A tyrosine on one of the target's helices sits at the centre of this site, offering a ring to pack against and a hydroxyl for hydrogen bonds. The target is an ANR family transcriptional regulator from Budvicia aquatica, possibly just one domain, and our binder is an antibody Fv. Every structure and outcome here is a model's prediction, untested by experiment.

The target: MMSQRVLTWSGSNYSELARVAAEKERAHDWVEAITQWEQAAYMAKFPENRAWATARAEACRHRCAQTRRGLT

The starting design: VH: EVQLVESGGGVVQPGRSLRLSCAASGFIFFVYSMHWVRQAPGKGPEWVAVIQLNTSNKHSADSVKGRFTISRDNSFNTLYLQMNSLGPEDTAVYYCARLGLAVGPNPDNKNSGFWGQGTLVTVSS VL: QSVLTQPPSVSGAPGQRVTISCTGSSSNSGSIYRVHWYQQLPGRAPKLLIFDNDNRPSGVPDRFSGSKSGTSASLAITGLQTEDEAYYYCQSRDVSPYRWVFGGGTKVTVL

Structure prediction before any mutation:
Amino acid sequence: MMSQRVLTWSGSNYSELARVAAEKERAHDWVEAITQWEQAAYMAKFPENRAWATARAEACRHRCAQTRRGLT
Amino acid sequence: EVQLVESGGGVVQPGRSLRLSCAASGFIFFVYSMHWVRQAPGKGPEWVAVIQLNTSNKHSADSVKGRFTISRDNSFNTLYLQMNSLGPEDTAVYYCARLGLAVGPNPDNKNSGFWGQGTLVTVSS
Amino acid sequence: QSVLTQPPSVSGAPGQRVTISCTGSSSNSGSIYRVHWYQQLPGRAPKLLIFDNDNRPSGVPDRFSGSKSGTSASLAITGLQTEDEAYYYCQSRDVSPYRWVFGGGTKVTVL
Repeated sequence: MMSQRVLTWSGSNYSELARVAAEKERAHDWVEAITQWEQAAYMAKFPENRAWATARAEACRHRCAQTRRGLT
Repeated sequence: EVQLVESGGGVVQPGRSLRLSCAASGFIFFVYSMHWVRQAPGKGPEWVAVIQLNTSNKHSADSVKGRFTISRDNSFNTLYLQMNSLGPEDTAVYYCARLGLAVGPNPDNKNSGFWGQGTLVTVSS
Repeated sequence: QSVLTQPPSVSGAPGQRVTISCTGSSSNSGSIYRVHWYQQLPGRAPKLLIFDNDNRPSGVPDRFSGSKSGTSASLAITGLQTEDEAYYYCQSRDVSPYRWVFGGGTKVTVL
């Protein structure tokens, strides 16, 4: 029931959050990707998942900064 | 380094409005979520609101919902808090903050825990 | 509203060890997954002391340490010094409802 992408992150686990974050990243939706990777990192129970999600969020943040330089 | 400078505080009568500003420098502002946190005299901090990178993604504490609106202008590296219908319970020092989920192997990571010096809002008749 | 419970005060003599607990309520929908600790000196903004349960930022003395077990987190100060007299706040985040939460604070007094 609560697995749809419009669902709140309450009740979501790391795997669902990371899957959505990866979809946003592949779509170059850097803003949403950063947000979802950061939430995944917060929910991660295992150190490896937390480190991975943190690194992905930082990678997306870097890409986001690069993309928007041309708009200013 | 990272600087967050709040302004716009002051003494106001109940029912009035104030708009707080926070000038950010020393980091790439638009790629971080930003927060307002307040601290009433003699009390611990209370989270007020967050605005995410997508500026439509905003959340606020129940105590201010409907009265306070967080916003940002990424062109001027500025965070705002519009405070309406102020009451005595809103008297506090208001801090602009970058509250990160600091996770990672680098202990020098600057992705969390930065606060400005605060601006005082006093609501009294 | 704080959903994180801290003792209002702890005290110790110079050189001693003090600990500060931070406990989430059983009605809190989110476990305490990531706990941060802030030190607040009089008249100053809080400053990050410990992040992500047990990580110490550069410049924070190693006599400060954090730990977490279940719904409880702890800050330890060993070798207590007079400049450690301050308020200490734990901070975490709820997933539902979506919010950031602080403990009520603990005053550390150096005797």

Numbering runs sequentially along each chain. Binder residues carry VH or VL; the rest, including that tyrosine, Tyr42, are the target's. Each round is compared with the working design, our best so far.

We begin with tyrosine in place of VH Val31, which packs on Arg61, Cys64 and Ala65; histidine in place of VH Leu101, on Glu38 and Tyr42; and phenylalanine in place of VL Val95, on Trp9, Tyr42 and Met43. The variant ranks far lower. No reliable pose emerges; perhaps the rings crowd sites that suit smaller aliphatic groups.

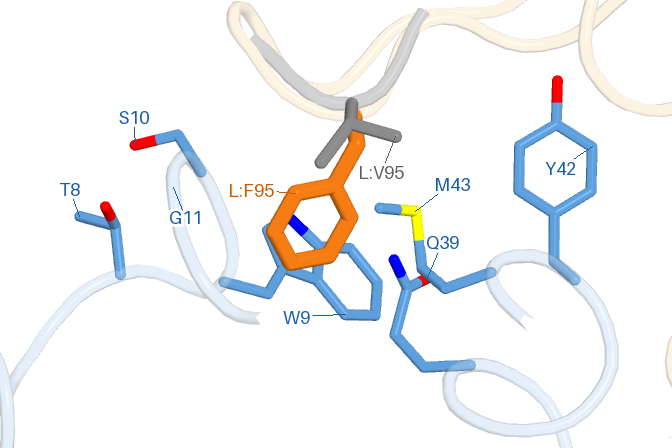
Phenylalanine in place of VL Val95, overlaid on the earlier pose near Trp9, Tyr42 and Met43, with the old side chain gray, the new orange and target residues blue. Dashes in these pictures mark polar contacts in a single prediction; the text follows the consensus of the predictions, so the two can differ.

Round two puts serine in place of VH Tyr32, isoleucine in place of VH Val103 and asparagine in place of VL Tyr98. The originals contact Arg61, Arg50 and Thr54, and Trp9, respectively. Binding is predicted to weaken sharply. The pose is uncertain, and losing two aromatic surfaces may be why.

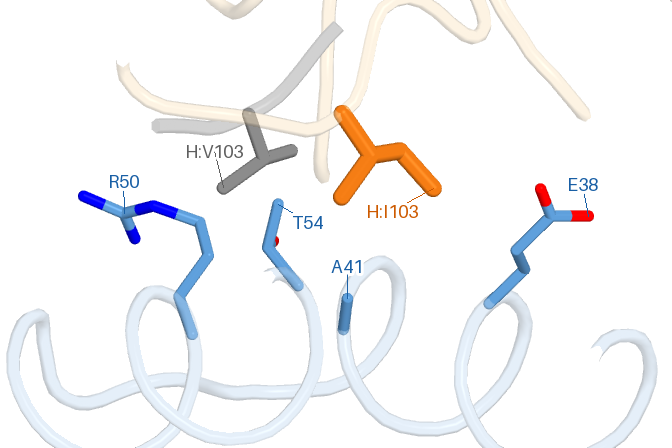
Isoleucine in place of VH Val103, overlaid on the earlier pose near Arg50 and Thr54.

Next comes leucine in place of VH Gly100, which has no steady contact, with tryptophan in place of VL Tyr98, beside Trp9. This ranks higher and becomes the working design. Neither newcomer holds a steady contact, so the gain is hard to explain, though VL Arg34 gains a hydrogen bond to the Tyr42 backbone as VL Arg93 loses its bond to Tyr42.

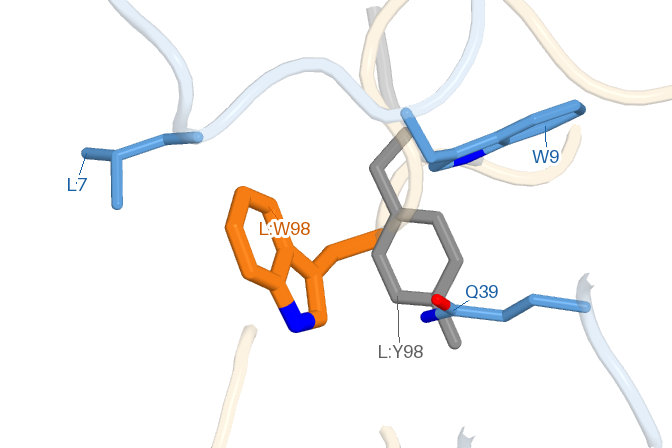
Tryptophan in place of VL Tyr98, near Trp9 and Gln39.

Round four tries isoleucine in place of VL Pro57, off the interface; phenylalanine in place of VL Arg93, on Trp9 and Tyr42; and isoleucine in place of VL Val95, now just grazing Trp9. The trio is predicted to stabilize the complex, and we keep it. VL Phe93 retains the packing and hydrogen-bonds to Tyr42 through its backbone, while VL Ile95 reaches Trp9, Ser10 and Tyr42. Fuller hydrophobic cover of those rings plausibly helps.

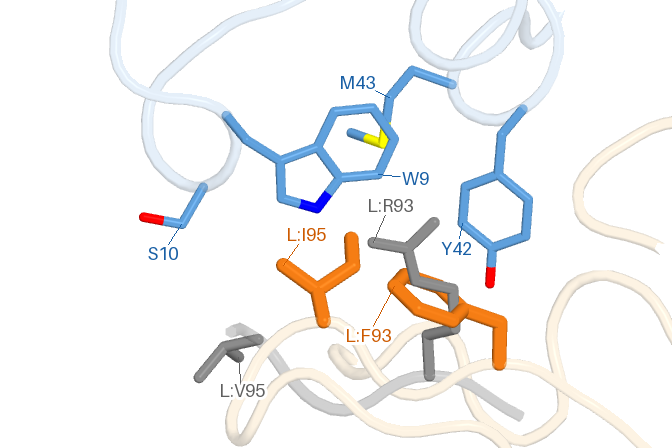
Isoleucine in place of VL Val95 and phenylalanine in place of VL Arg93, near Trp9 and Tyr42.

Now take isoleucine in place of VH Val31 and glycine in place of VH Tyr32, both Arg61 contacts, plus lysine in place of VL Arg34, which bonds to the backbones of Tyr42 and Ala44. Predicted binding diminishes greatly. We get no dependable pose. Lysine keeps the charge but may not bridge two backbone groups as arginine does.

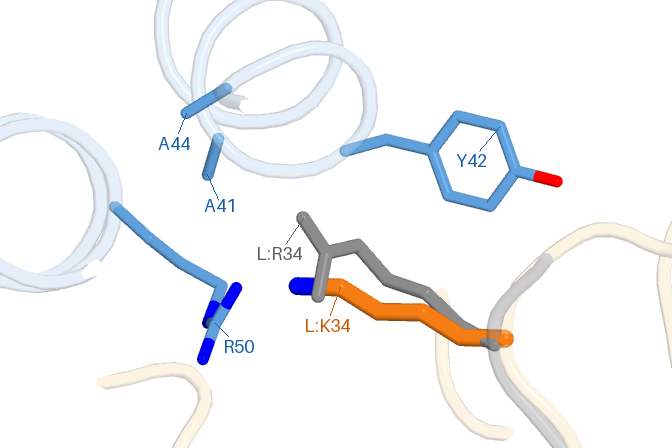
Lysine in place of VL Arg34, overlaid on the earlier pose near Tyr42, Ala44 and Arg50.

Round six brings leucine in place of VH Tyr32, on Arg61; glycine in place of VH Leu53, on the target's Val31 and Ile34; and valine in place of VH Leu101, on Glu38, Gln39 and Tyr42. It ranks much lower. The binder finds no convincing placement, possibly because three packing groups shrink together.

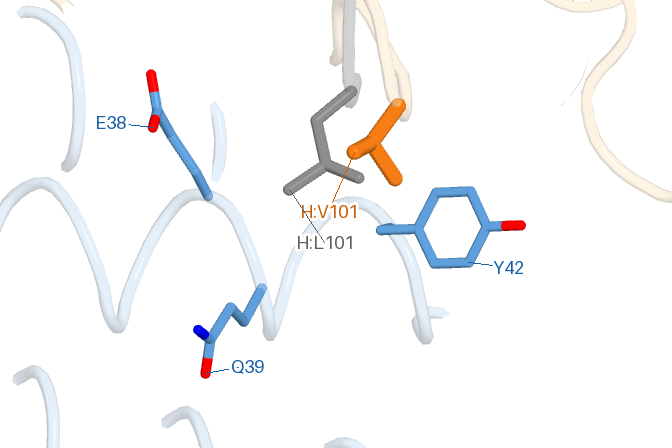
Valine in place of VH Leu101, overlaid on the earlier pose near Glu38, Gln39 and Tyr42.

VH Phe30 lies across Cys64, Ala65, Arg68 and Arg69. We try glycine in its place, histidine in place of VH Leu101, and lysine in place of VL Tyr33, the latter two both Tyr42 contacts. The complex is predicted to be strongly destabilized. Glycine offers only a backbone bond to Arg68, histidine keeps only Glu38, and lysine has no steady partner. Lost packing at both ends of the site is the likely cost.

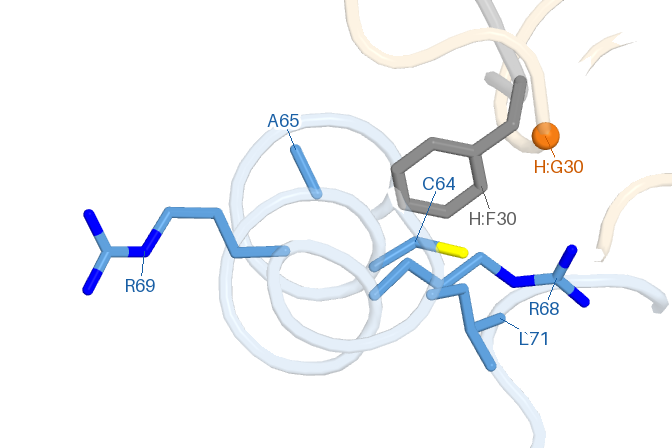
Glycine in place of VH Phe30, near Cys64, Ala65 and Arg68.

Round eight has glutamine in place of VH Val31, on Arg61, Cys64 and Ala65; tyrosine in place of VH Gly104, brushing Thr54; and glutamine in place of VL Arg34, which lies near the like-charged Arg50. The result ranks far lower. The pose shifts, VH Gln31 holds only Arg61, the tyrosine adds little, and VL Gln34 loses both backbone bonds. Those bonds may outweigh any relief from repulsion.

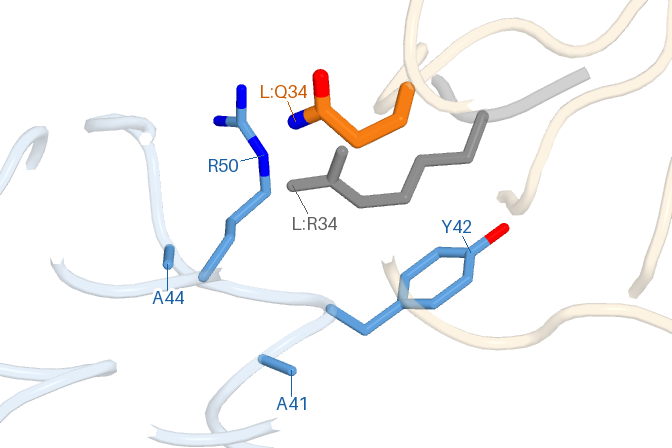
Glutamine in place of VL Arg34, near Tyr42, Ala44 and Arg50.

What about tryptophan in place of VH Phe30, over Cys64 and its neighbours, with aspartate in place of VL Trp98, now against Trp9? The ranking is essentially unchanged, so the working design stays. Tryptophan still covers Cys64, Ala65 and Arg68, and aspartate hydrogen-bonds to Trp9. Each seems to offer a fair substitute.

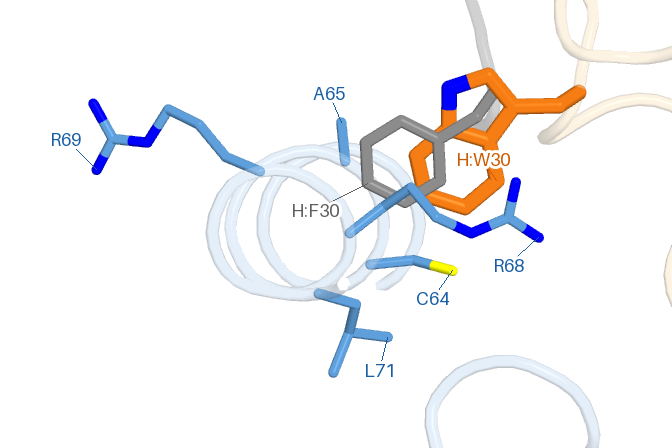
Tryptophan in place of VH Phe30, near Cys64, Ala65 and Arg68.

Round ten puts leucine in place of VH Ile28, on Ala65, and threonine in place of VH Asn57, skimming Glu32. This is predicted to weaken binding. Leucine still meets Ala65, but threonine has no steady contact, VH Phe30 loses Arg69 and VH Val31 loses Ala65. These small changes don't clearly explain the drop.

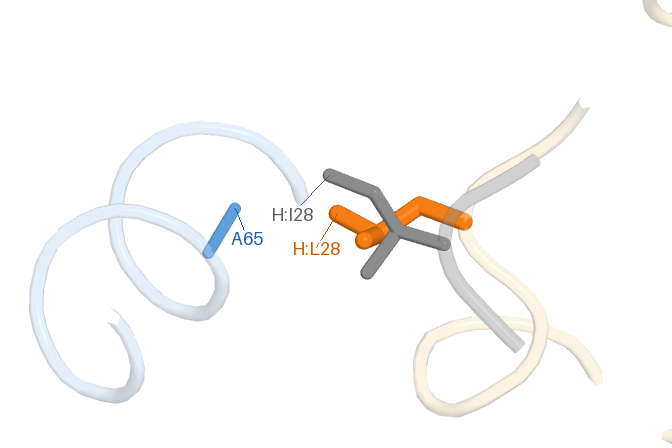
Leucine in place of VH Ile28, beside Ala65.

Then we have leucine in place of VH Phe30, on the Cys64 patch, and arginine in place of VH Leu101, against Glu38, Gln39 and Tyr42. Predicted binding diminishes steeply. No trustworthy pose remains. Although Glu38 might seem to invite a positive charge, this spot may need nonpolar packing, and leucine may be a poor stand-in for the ring.

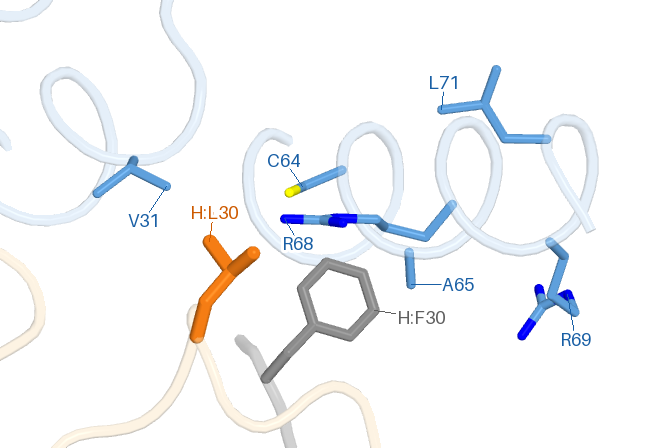
Leucine in place of VH Phe30, near Cys64, Ala65 and Arg68.

Round twelve combines threonine in place of VH Ile28, on Ala65; isoleucine in place of VH Val103, now barely reaching Thr54; and glycine in place of VL Ser31, grazing Tyr42. The set is predicted to boost binding and is carried forward. Threonine only brushes Ala65, isoleucine only brushes Thr54, and glycine has no steady contact, so contacts don't explain it. The same isoleucine appeared in round two, suggesting its companions caused that drop.

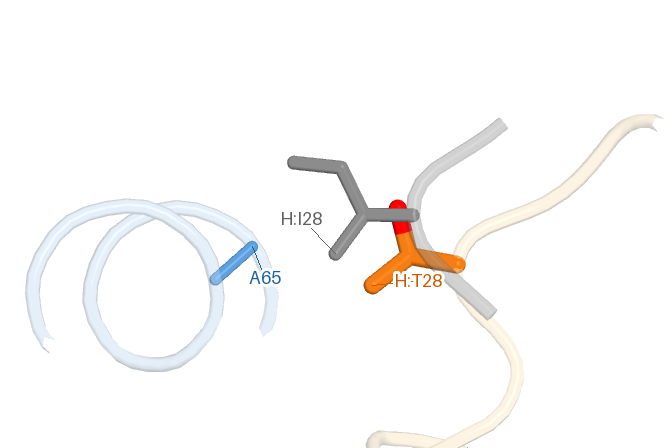
Threonine in place of VH Ile28, beside Ala65.

Next is aspartate in place of VH Phe30, on Cys64, Ala65 and Arg68; isoleucine in place of VL Gly30, which has no steady contact; and valine in place of VL Ile95, now on Tyr42 and Met43. The design ranks lower. Aspartate forms a salt bridge with Arg68 but gives up Cys64 and Ala65. Valine meets only Trp9, which the new isoleucine grazes. The salt bridge apparently cannot repay the lost packing.

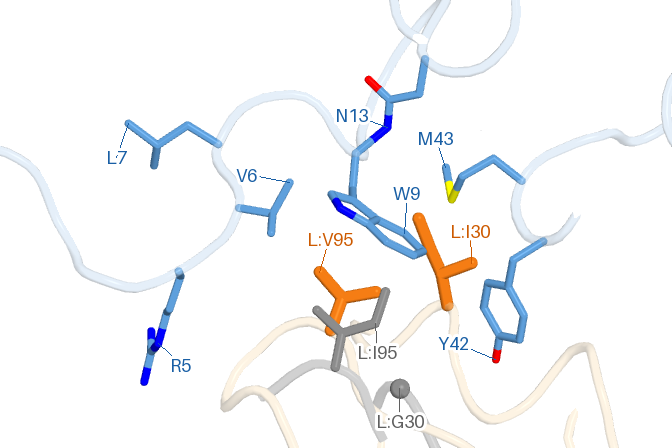
Valine in place of VL Ile95 and isoleucine in place of VL Gly30, near Trp9, Tyr42 and Met43.

Round fourteen tests lysine in place of VH Tyr32, on Arg61, and serine in place of VH Ala102, on Ala41. A large destabilization is predicted. The pose is unresolved. Lysine could repel Arg61, though every variant lacking this tyrosine has lost its pose, hinting that the ring itself matters.

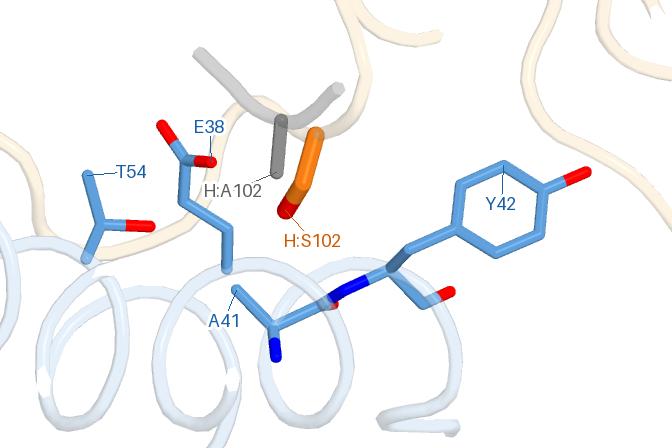
Serine in place of VH Ala102, overlaid on the earlier pose near Ala41.

Consider threonine in place of VH Phe30, on the Cys64 patch; alanine in place of VL Asp52, salt-bridged to Arg50; and tryptophan in place of VL Phe93, on Tyr42. Together they rank far lower. The pose moves, and tryptophan adds Trp9 and Gln39, but threonine makes only a backbone bond to Arg68 and the salt bridge disappears. Those losses probably dominate.

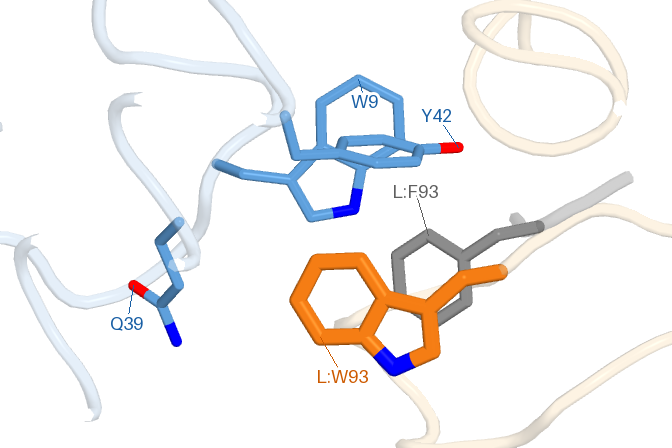
Tryptophan in place of VL Phe93, near Trp9, Gln39 and Tyr42.

Round sixteen sets tyrosine in place of VH Leu100, lightly touching Glu38 and Arg61, and asparagine in place of VH Leu101, on Glu38, Gln39 and Tyr42. Binding is predicted to weaken greatly. The binder shifts, tyrosine finds no steady contact, and asparagine barely reaches Glu38. Again, leucine's fit against Tyr42 seems hard to replace.

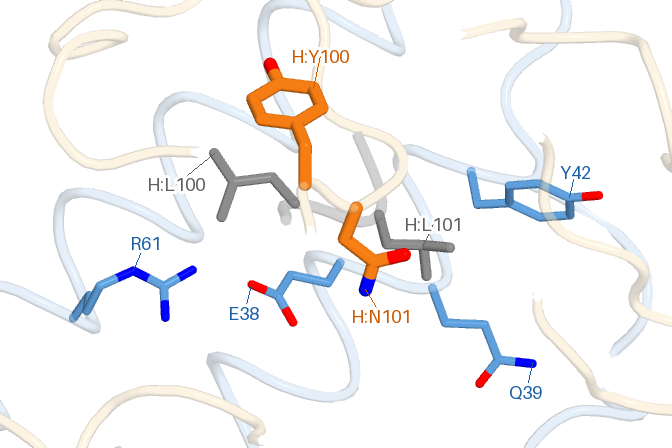
Asparagine in place of VH Leu101 and tyrosine in place of VH Leu100, near Glu38, Tyr42 and Arg61.

The best design overall comes from round twelve and includes the edits from rounds three and four. It ranks far higher than the start, with a confidently predicted interface.

Its sequence: VH: EVQLVESGGGVVQPGRSLRLSCAASGFTFFVYSMHWVRQAPGKGPEWVAVIQLNTSNKHSADSVKGRFTISRDNSFNTLYLQMNSLGPEDTAVYYCARLLLAIGPNPDNKNSGFWGQGTLVTVSS VL: QSVLTQPPSVSGAPGQRVTISCTGSSSNSGGIYRVHWYQQLPGRAPKLLIFDNDNRISGVPDRFSGSKSGTSASLAITGLQTEDEAYYYCQSFDISPWRWVFGGGTKVTVL

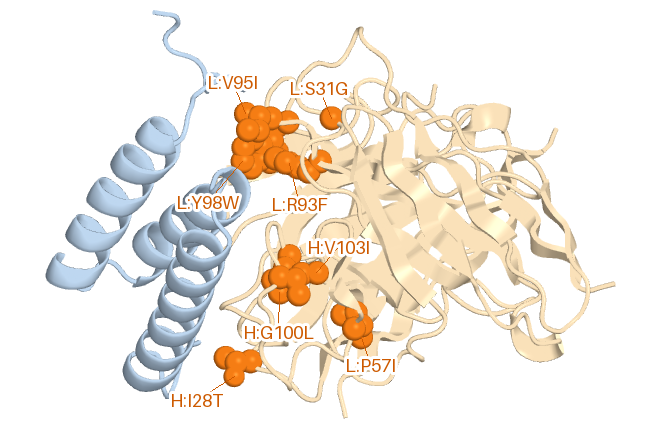
The final complex, with the target pale blue, the binder pale orange and changed side chains as orange spheres.

So what does this target want? Edits always came in groups, so single positions remain inferences. The predictions favor hydrophobic cover around Tyr42, from VH Leu101 and VL Tyr33, Phe93 and Ile95, with small VH Ala102 against Ala41. They favor VL Arg34 bonding to the Tyr42 and Ala44 backbones, and VL Asp52 pairing with Arg50. Across the site, they favor an aromatic ring at VH position 30 over Cys64, Ala65 and Arg68, compact VH Val31 and aromatic VH Tyr32 against Arg61, and VH Leu53 on the target's Val31 and Ile34. VH position 28 and VL position 98 look more flexible. What they disfavor is shrinking the core packing groups, enlarging VH Val31, or trading a snug nonpolar fit for a charge, even when an opposite charge lies close by.